# Designing a minibinder for ribosomal RNA small subunit methyltransferase A

The target is ribosomal RNA small subunit methyltransferase A from Chthonomonadaceae, a member of an enzyme family that methylates adenines in ribosomal RNA. The binding site takes in the edge of a beta sheet and the helices and loops beside it. All structures and outcomes described here come from computation, and none has been measured.

Target sequence: MHPEDFQPTSLNVLRAWLREHRIHPSKRLGQNFLFDRNTLQRILLVADLRPEEPVLEIGAGFGALTQALAEQGARVTAIEVDSRLKPPLQAIASRYPTVRLVFADFLELDLDVLLDMAFGVGSIGSAVSNIPYSISTPLVERLLSHKNRFRQMILLVQEEFARRIVAKPGSKDYGSLSVFVQYHATAEIAGVVPRTVFFPQPEVHSAILKIVPVSPSTQPVENERRFFSIVHAAFGQRRKTLLKALLAAASQIGLPNDRARVAAWLSAAKIAPERRGETLSLEEFARLANTPPEPLNSPEAL

Starting binder: MEEELEKLLKESRKILDKIQKKASEYIEKYLKSKGDSEKSDFYAAMILVYFRLFDIVYEDYKEKVKKIIEKYKKQ

Structure prediction before any mutation:
Amino acid sequence: MHPEDFQPTSLNVLRAWLREHRIHPSKRLGQNFLFDRNTLQRILLVADLRPEEPVLEIGAGFGALTQALAEQGARVTAIEVDSRLKPPLQAIASRYPTVRLVFADFLELDLDVLLDMAFGVGSIGSAVSNIPYSISTPLVERLLSHKNRFRQMILLVQEEFARRIVAKPGSKDYGSLSVFVQYHATAEIAGVVPRTVFFPQPEVHSAILKIVPVSPSTQPVENERRFFSIVHAAFGQRRKTLLKALLAAASQIGLPNDRARVAAWLSAAKIAPERRGETLSLEEFARLANTPPEPLNSPEAL
Amino acid sequence: MEEELEKLLKESRKILDKIQKKASEYIEKYLKSKGDSEKSDFYAAMILVYFRLFDIVYEDYKEKVKKIIEKYKKQ
């Protein structure tokens, strides 16, 4: 197929190209190629990109989203691990001078180097991606570790993963990932996407997840290490009361292994000790972290 | 005007493709240089150089497009 004629939003073109090049979509790489123009337009609407906005695209695939971003005038750095996809992606890049290609595993790249390449040194951009489902958690964690480099992250993910990210306290999807993301950002599901817009069709539905970083954070926390240690302890013992969960992790989070002191700490933070940790809001976790118990070095502890 | 813009795009595309190819070569070298921080730092710097060159060539292209359009607006 001639490069100028390549149309990544045509299922017939996609299937013909895979057949011609004898390429089978890889389950190990989580390849479900997005081709549907309506879905691409929904993603672009949610992203609301500025002219020439720098965009990092992780998992460019066959290039449908890459082309749609470029048509909006975005300056796209598109990352793809599968070198078999070089020809279709290079065809798109030859038509859109704003597209730059990186053939590498995103998780192997130094993110500081990558963001300097994609956005410019000290500059801010957007992540807009149909991401491989198998790397969703480490990908989101890496992006948020550099949250000051992003205006937003618009991610097409498994619906179940999106529900974990936006989950509310007490729900079955609420977990440490929910707290981690919601501490660093606001997150919302902007829409559900049917399986039929992908080739091959995935086993589950997808969602457009919008993550907008918040600096320094969504909750005032004096000691982030203590905050996340408490969160980790709480979710490590989901079925136990928060009192029992904190006691089980006492040495790891710098507490005396003393039920009375932990109970006094929870009382000082106005958290009933019989609560399960999975029911605590971010505000309640922050309040607990900001109301520390007496130091471990107290002579009474002996 | 259309012919002039098409010629400009083809010429700029050739330069951008060469820059992209060099950037890709240094990305491969960077990934292979794990465990040698001196080589990794050098390759990362070269990647940034070539991406900055890409941006410079692209900005030059945009300026030339503007000049061509302005030239024909006077008719």

The 75-residue binder meets the target with two helices. Helix 1 runs past the target's S94, P97, L101, V102 and L109, while helix 2 faces its E52, R75, R100, V113 and M117. Each step mutates the best design so far and is compared with it.

## The middle of helix 2

The first step combines F51Q and D55W. The binder's F51 rests against the target's R100 and M117, and its D55 forms salt bridges with the target's R75 and R100. Predicted affinity is lower, and both mutations are dropped. The variant has no reliable placement on the target. Losing either the aromatic ring or the charge pairing could be responsible.

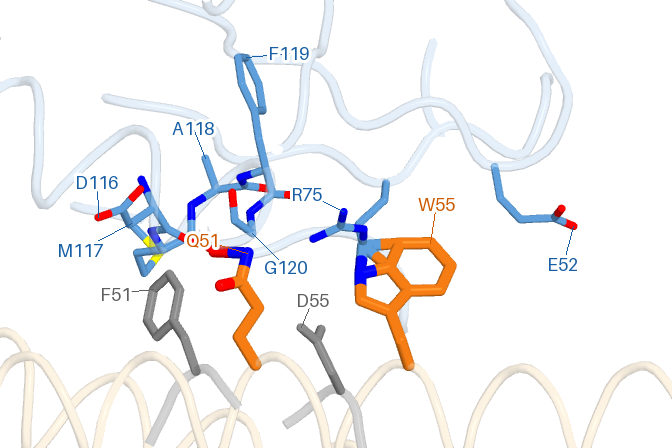
F51Q and D55W near the target's R75, D116 and M117, with old side chains in gray, new ones in orange and target residues in blue. Dashes in these pictures mark polar contacts in a single prediction; the discussion ignores those that don't recur across predictions.

F51H changes only the ring that lies against the target's R100 and M117. This also lowers predicted affinity, so F51 stays. Again the binding pose is uncertain. Histidine is smaller and more polar than phenylalanine, and probably covers the methionine and the arginine's carbon chain less well.

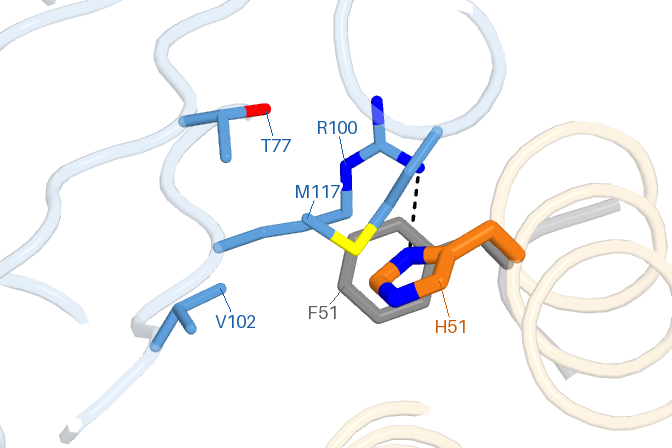
F51H with the target's T77, R100, V102 and M117.

## Around the target's P97 and R100

On helix 1, R13E reverses the charge of a residue that touches the target's S94. The variant has lower predicted affinity and is set aside. It cannot be positioned with confidence. One possible reason is that a carboxylate sits poorly near the target's acidic E4.

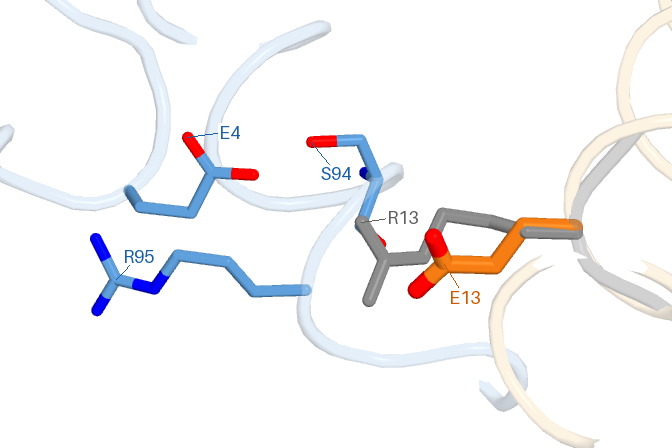
R13E, overlaid on the earlier design's pose, with the target's E4, S94 and R95.

F54H alters a helix 2 residue that leans on the target's P97 and R100. Predicted affinity is higher, and this becomes the best design so far. H54 touches only R100, and the backbone of the binder's F51 gains a hydrogen bond to that arginine. A smaller, more polar ring may let R100 settle closer to the helix.

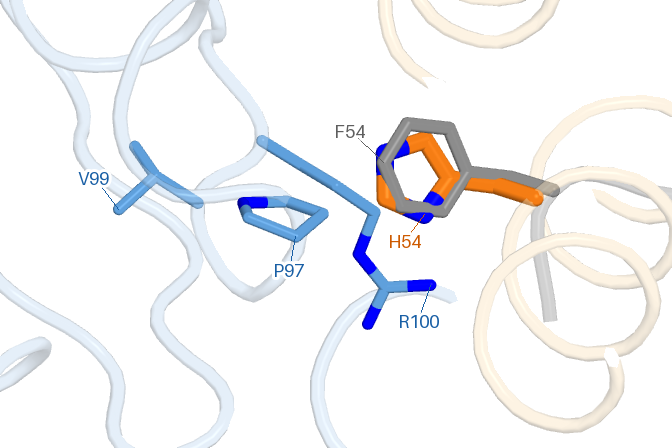
F54H with the target's P97, V99 and R100.

## The outer edges of the interface

E59D shortens an acidic binder side chain that lies close to the like charge of the target's E52. Predicted affinity is essentially unchanged, and E59 is retained. D59 makes no lasting contact with the target, which suggests that the apparent repulsion costs little.

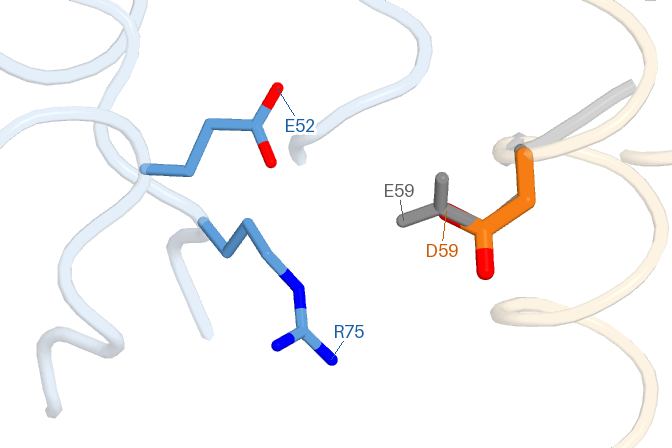
E59D with the target's E52 and R75.

At the other end of the interface, L31Y replaces a leucine that only grazes the target's A104, E108 and L109. The result is lower predicted affinity, so the leucine remains. No dependable pose emerges for the variant. Tyrosine may be too bulky here, although such light contacts say little about the cause.

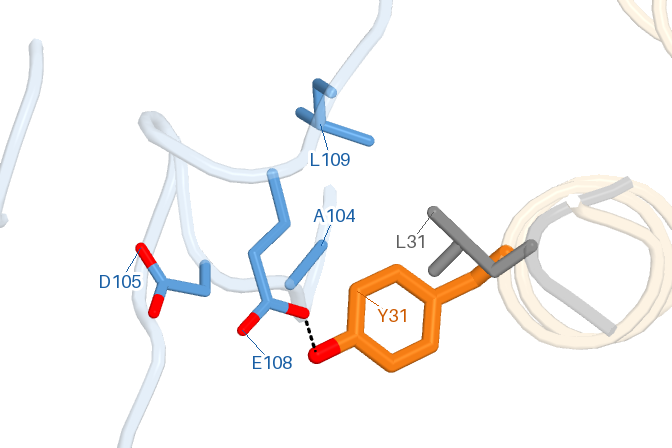
L31Y with the target's A104, D105, E108 and L109.

## Along helix 1

R13M returns to the binder's arginine, which in the best design so far touches the target's S94 and forms a salt bridge with its E4. Predicted affinity rises, and M13 is carried forward with H54. The methionine gives up the salt bridge but lies against the target's S94, Y96 and P97. Taken with R13E, this suggests that nonpolar coverage of the patch is worth more than either charge.

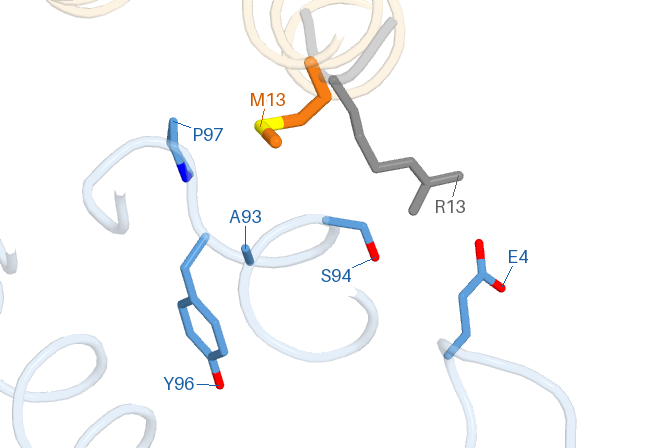
R13M with the target's E4, A93, S94, Y96 and P97.

I27E puts a charge in place of an isoleucine that contacts the target's V102. Predicted affinity is far lower, and the mutation is discarded. E27 still touches V102 and adds a hydrogen bond to the backbone of the target's F103, while the binder's F51 also reaches V102. These gains probably cannot repay the cost of stripping water from a carboxylate on a hydrophobic surface.

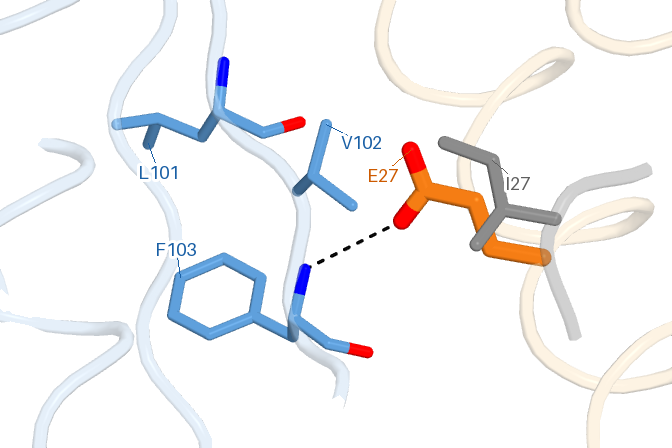
I27E with the target's L101, V102 and F103.

L16H swaps out a leucine that sits against the target's P97. The best design so far keeps its leucine, because predicted affinity is lower with histidine. H16 still touches P97, so the contacts alone do not explain the loss. An aliphatic side chain may simply suit the proline ring better than a polar one.

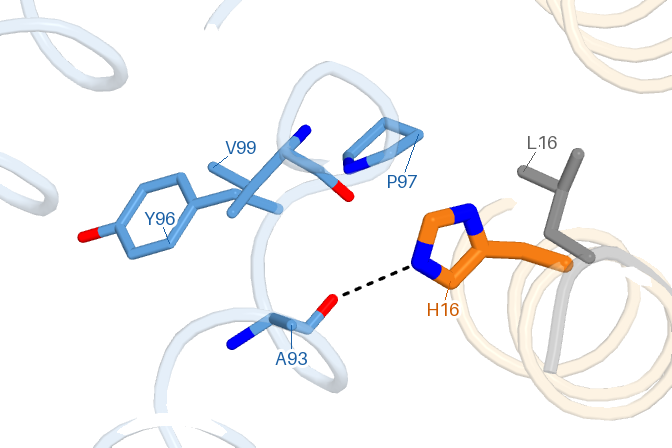
L16H with the target's A93, Y96, P97 and V99.

## The flanks of the helix 2 contact

The binder's K62 touches the target's E52 and forms a salt bridge with it. K62R leaves predicted affinity about level and is not adopted. Arginine preserves both interactions, the binder's Y58 gains contact with E52, and the binder's E59 is no longer near that glutamate. Either positive side chain appears adequate.

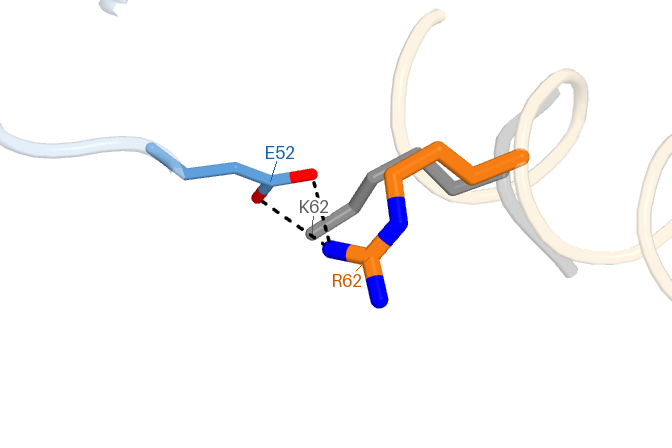
K62R with the target's E52.

L48A trims a leucine that meets the target's D116 and M117. There is little change in predicted affinity, and L48 is kept. A48 still reaches M117, but the D116 contact disappears, as does the one between the binder's A44 and the target's V113. Those contacts seem to contribute little.

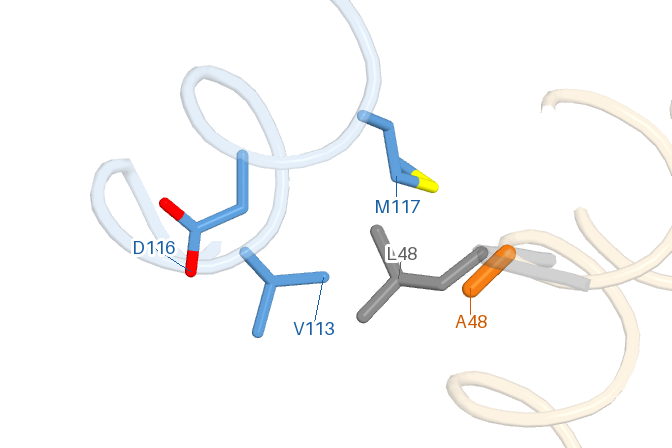
L48A with the target's V113, D116 and M117.

## Both helices at the target's loop and strand

L16K and Y58F are made in one step. The binder's L16 touches the target's P97, while Y58 lies against the target's R75, P97 and T98 and hydrogen bonds to its E52. Together they give lower predicted affinity, and neither is retained.

K16 keeps the P97 contact and hydrogen bonds to the target's backbone at A93 and V99, and the binder's H54 gains a backbone partner in P97. F58 keeps its packing but lacks the hydroxyl that reaches E52. A polar residue at position 16 may be the problem, as L16H suggests, but the missing hydroxyl could matter too.

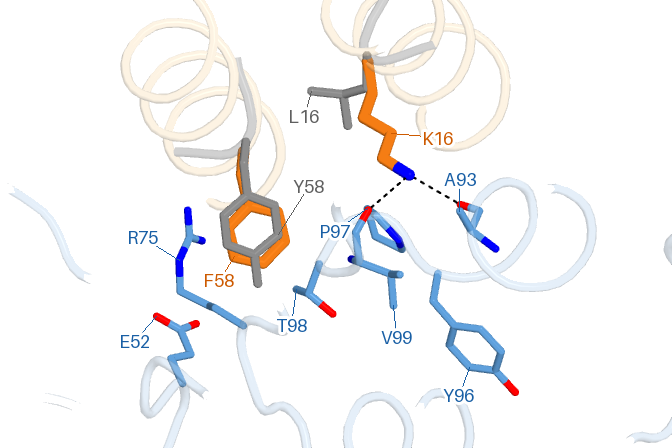
L16K and Y58F with the target's E52, R75, A93, P97, T98 and V99.

D41T and I47A both change helix 2. D41 has no persistent contact with the target, and I47 rests on the target's M117. Predicted affinity is far higher, and both mutations join the best design so far.

T41 also stays clear of the target, and A47 only brushes M117. The new contacts come from helix 1, where Q20 now touches the target's R100 and I27 reaches its M117. Removing bulk at position 47 may let helix 1 move closer, but neither mutation is tested alone, so the gain belongs to the pair.

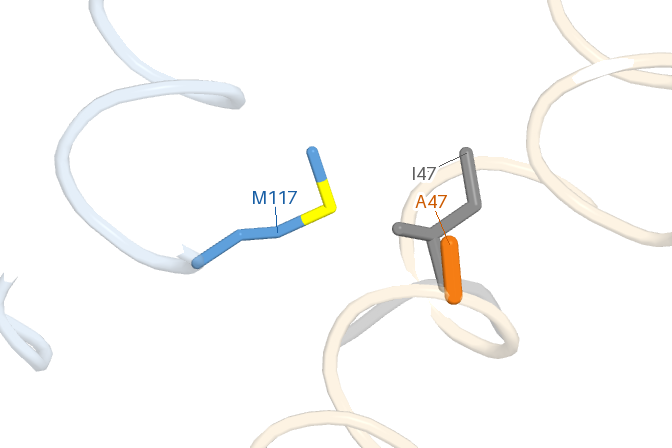
I47A with the target's M117.

I27L and H54W are introduced together. The binder's I27 now contacts the target's V102 and M117, and H54 lies against its R100. Predicted affinity comes out far lower, so both are rejected. The variant's position on the target is uncertain. Tryptophan may crowd R100, consistent with the earlier benefit of a smaller ring, or leucine's different branching may fit poorly. This step cannot separate the two.

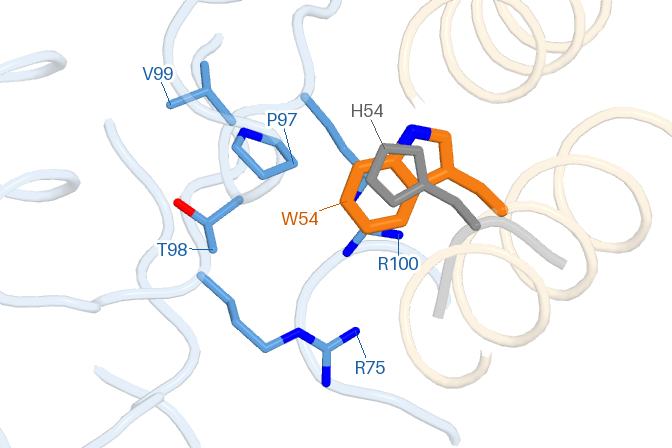
H54W with the target's R75, P97, T98, V99 and R100.

## The resulting design

The best design overall carries R13M, D41T, I47A and F54H. Its predicted affinity is far higher than that of the starting binder, and its interface is modelled with confidence.

Final binder: MEEELEKLLKESMKILDKIQKKASEYIEKYLKSKGDSEKSTFYAAMALVYFRLHDIVYEDYKEKVKKIIEKYKKQ

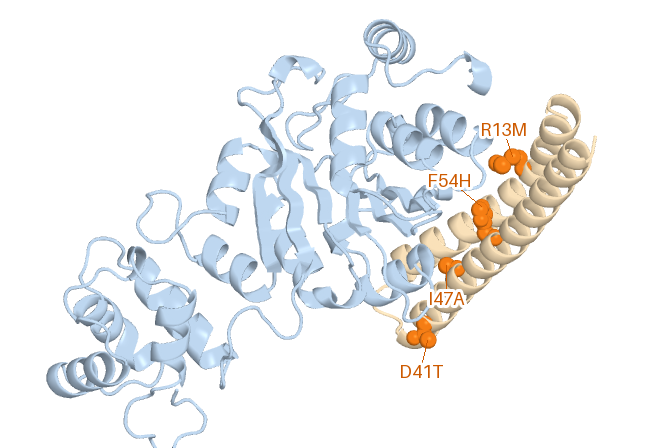
The whole final complex, with the target in pale blue, the binder in pale orange and side chains that differ from the start as orange spheres.

## What the target favors

The predictions favor nonpolar coverage of two target patches. Around the target's S94 and P97, the binder does best with methionine at 13 and leucine at 16. Over the target's V102, M117 and the carbon chain of R100, it does best with isoleucine at 27 and phenylalanine at 51. Polar or charged replacements tried at these positions all accompany lower predicted affinity, even when they add hydrogen bonds.

Compact side chains are favored nearby: histidine at binder position 54, leucine rather than tyrosine at 31, and alanine at 47 when paired with threonine at 41. Added bulk at 31 is best avoided, and possibly at 54 as well.

The final model also pairs the binder's D55 with the target's R75 and R100, and its Y58 with the target's E52. Both are sensible to keep, though neither is tested alone. Binder positions 48, 59 and 62 are more tolerant, each accepting the substitution tried with little change in predicted affinity.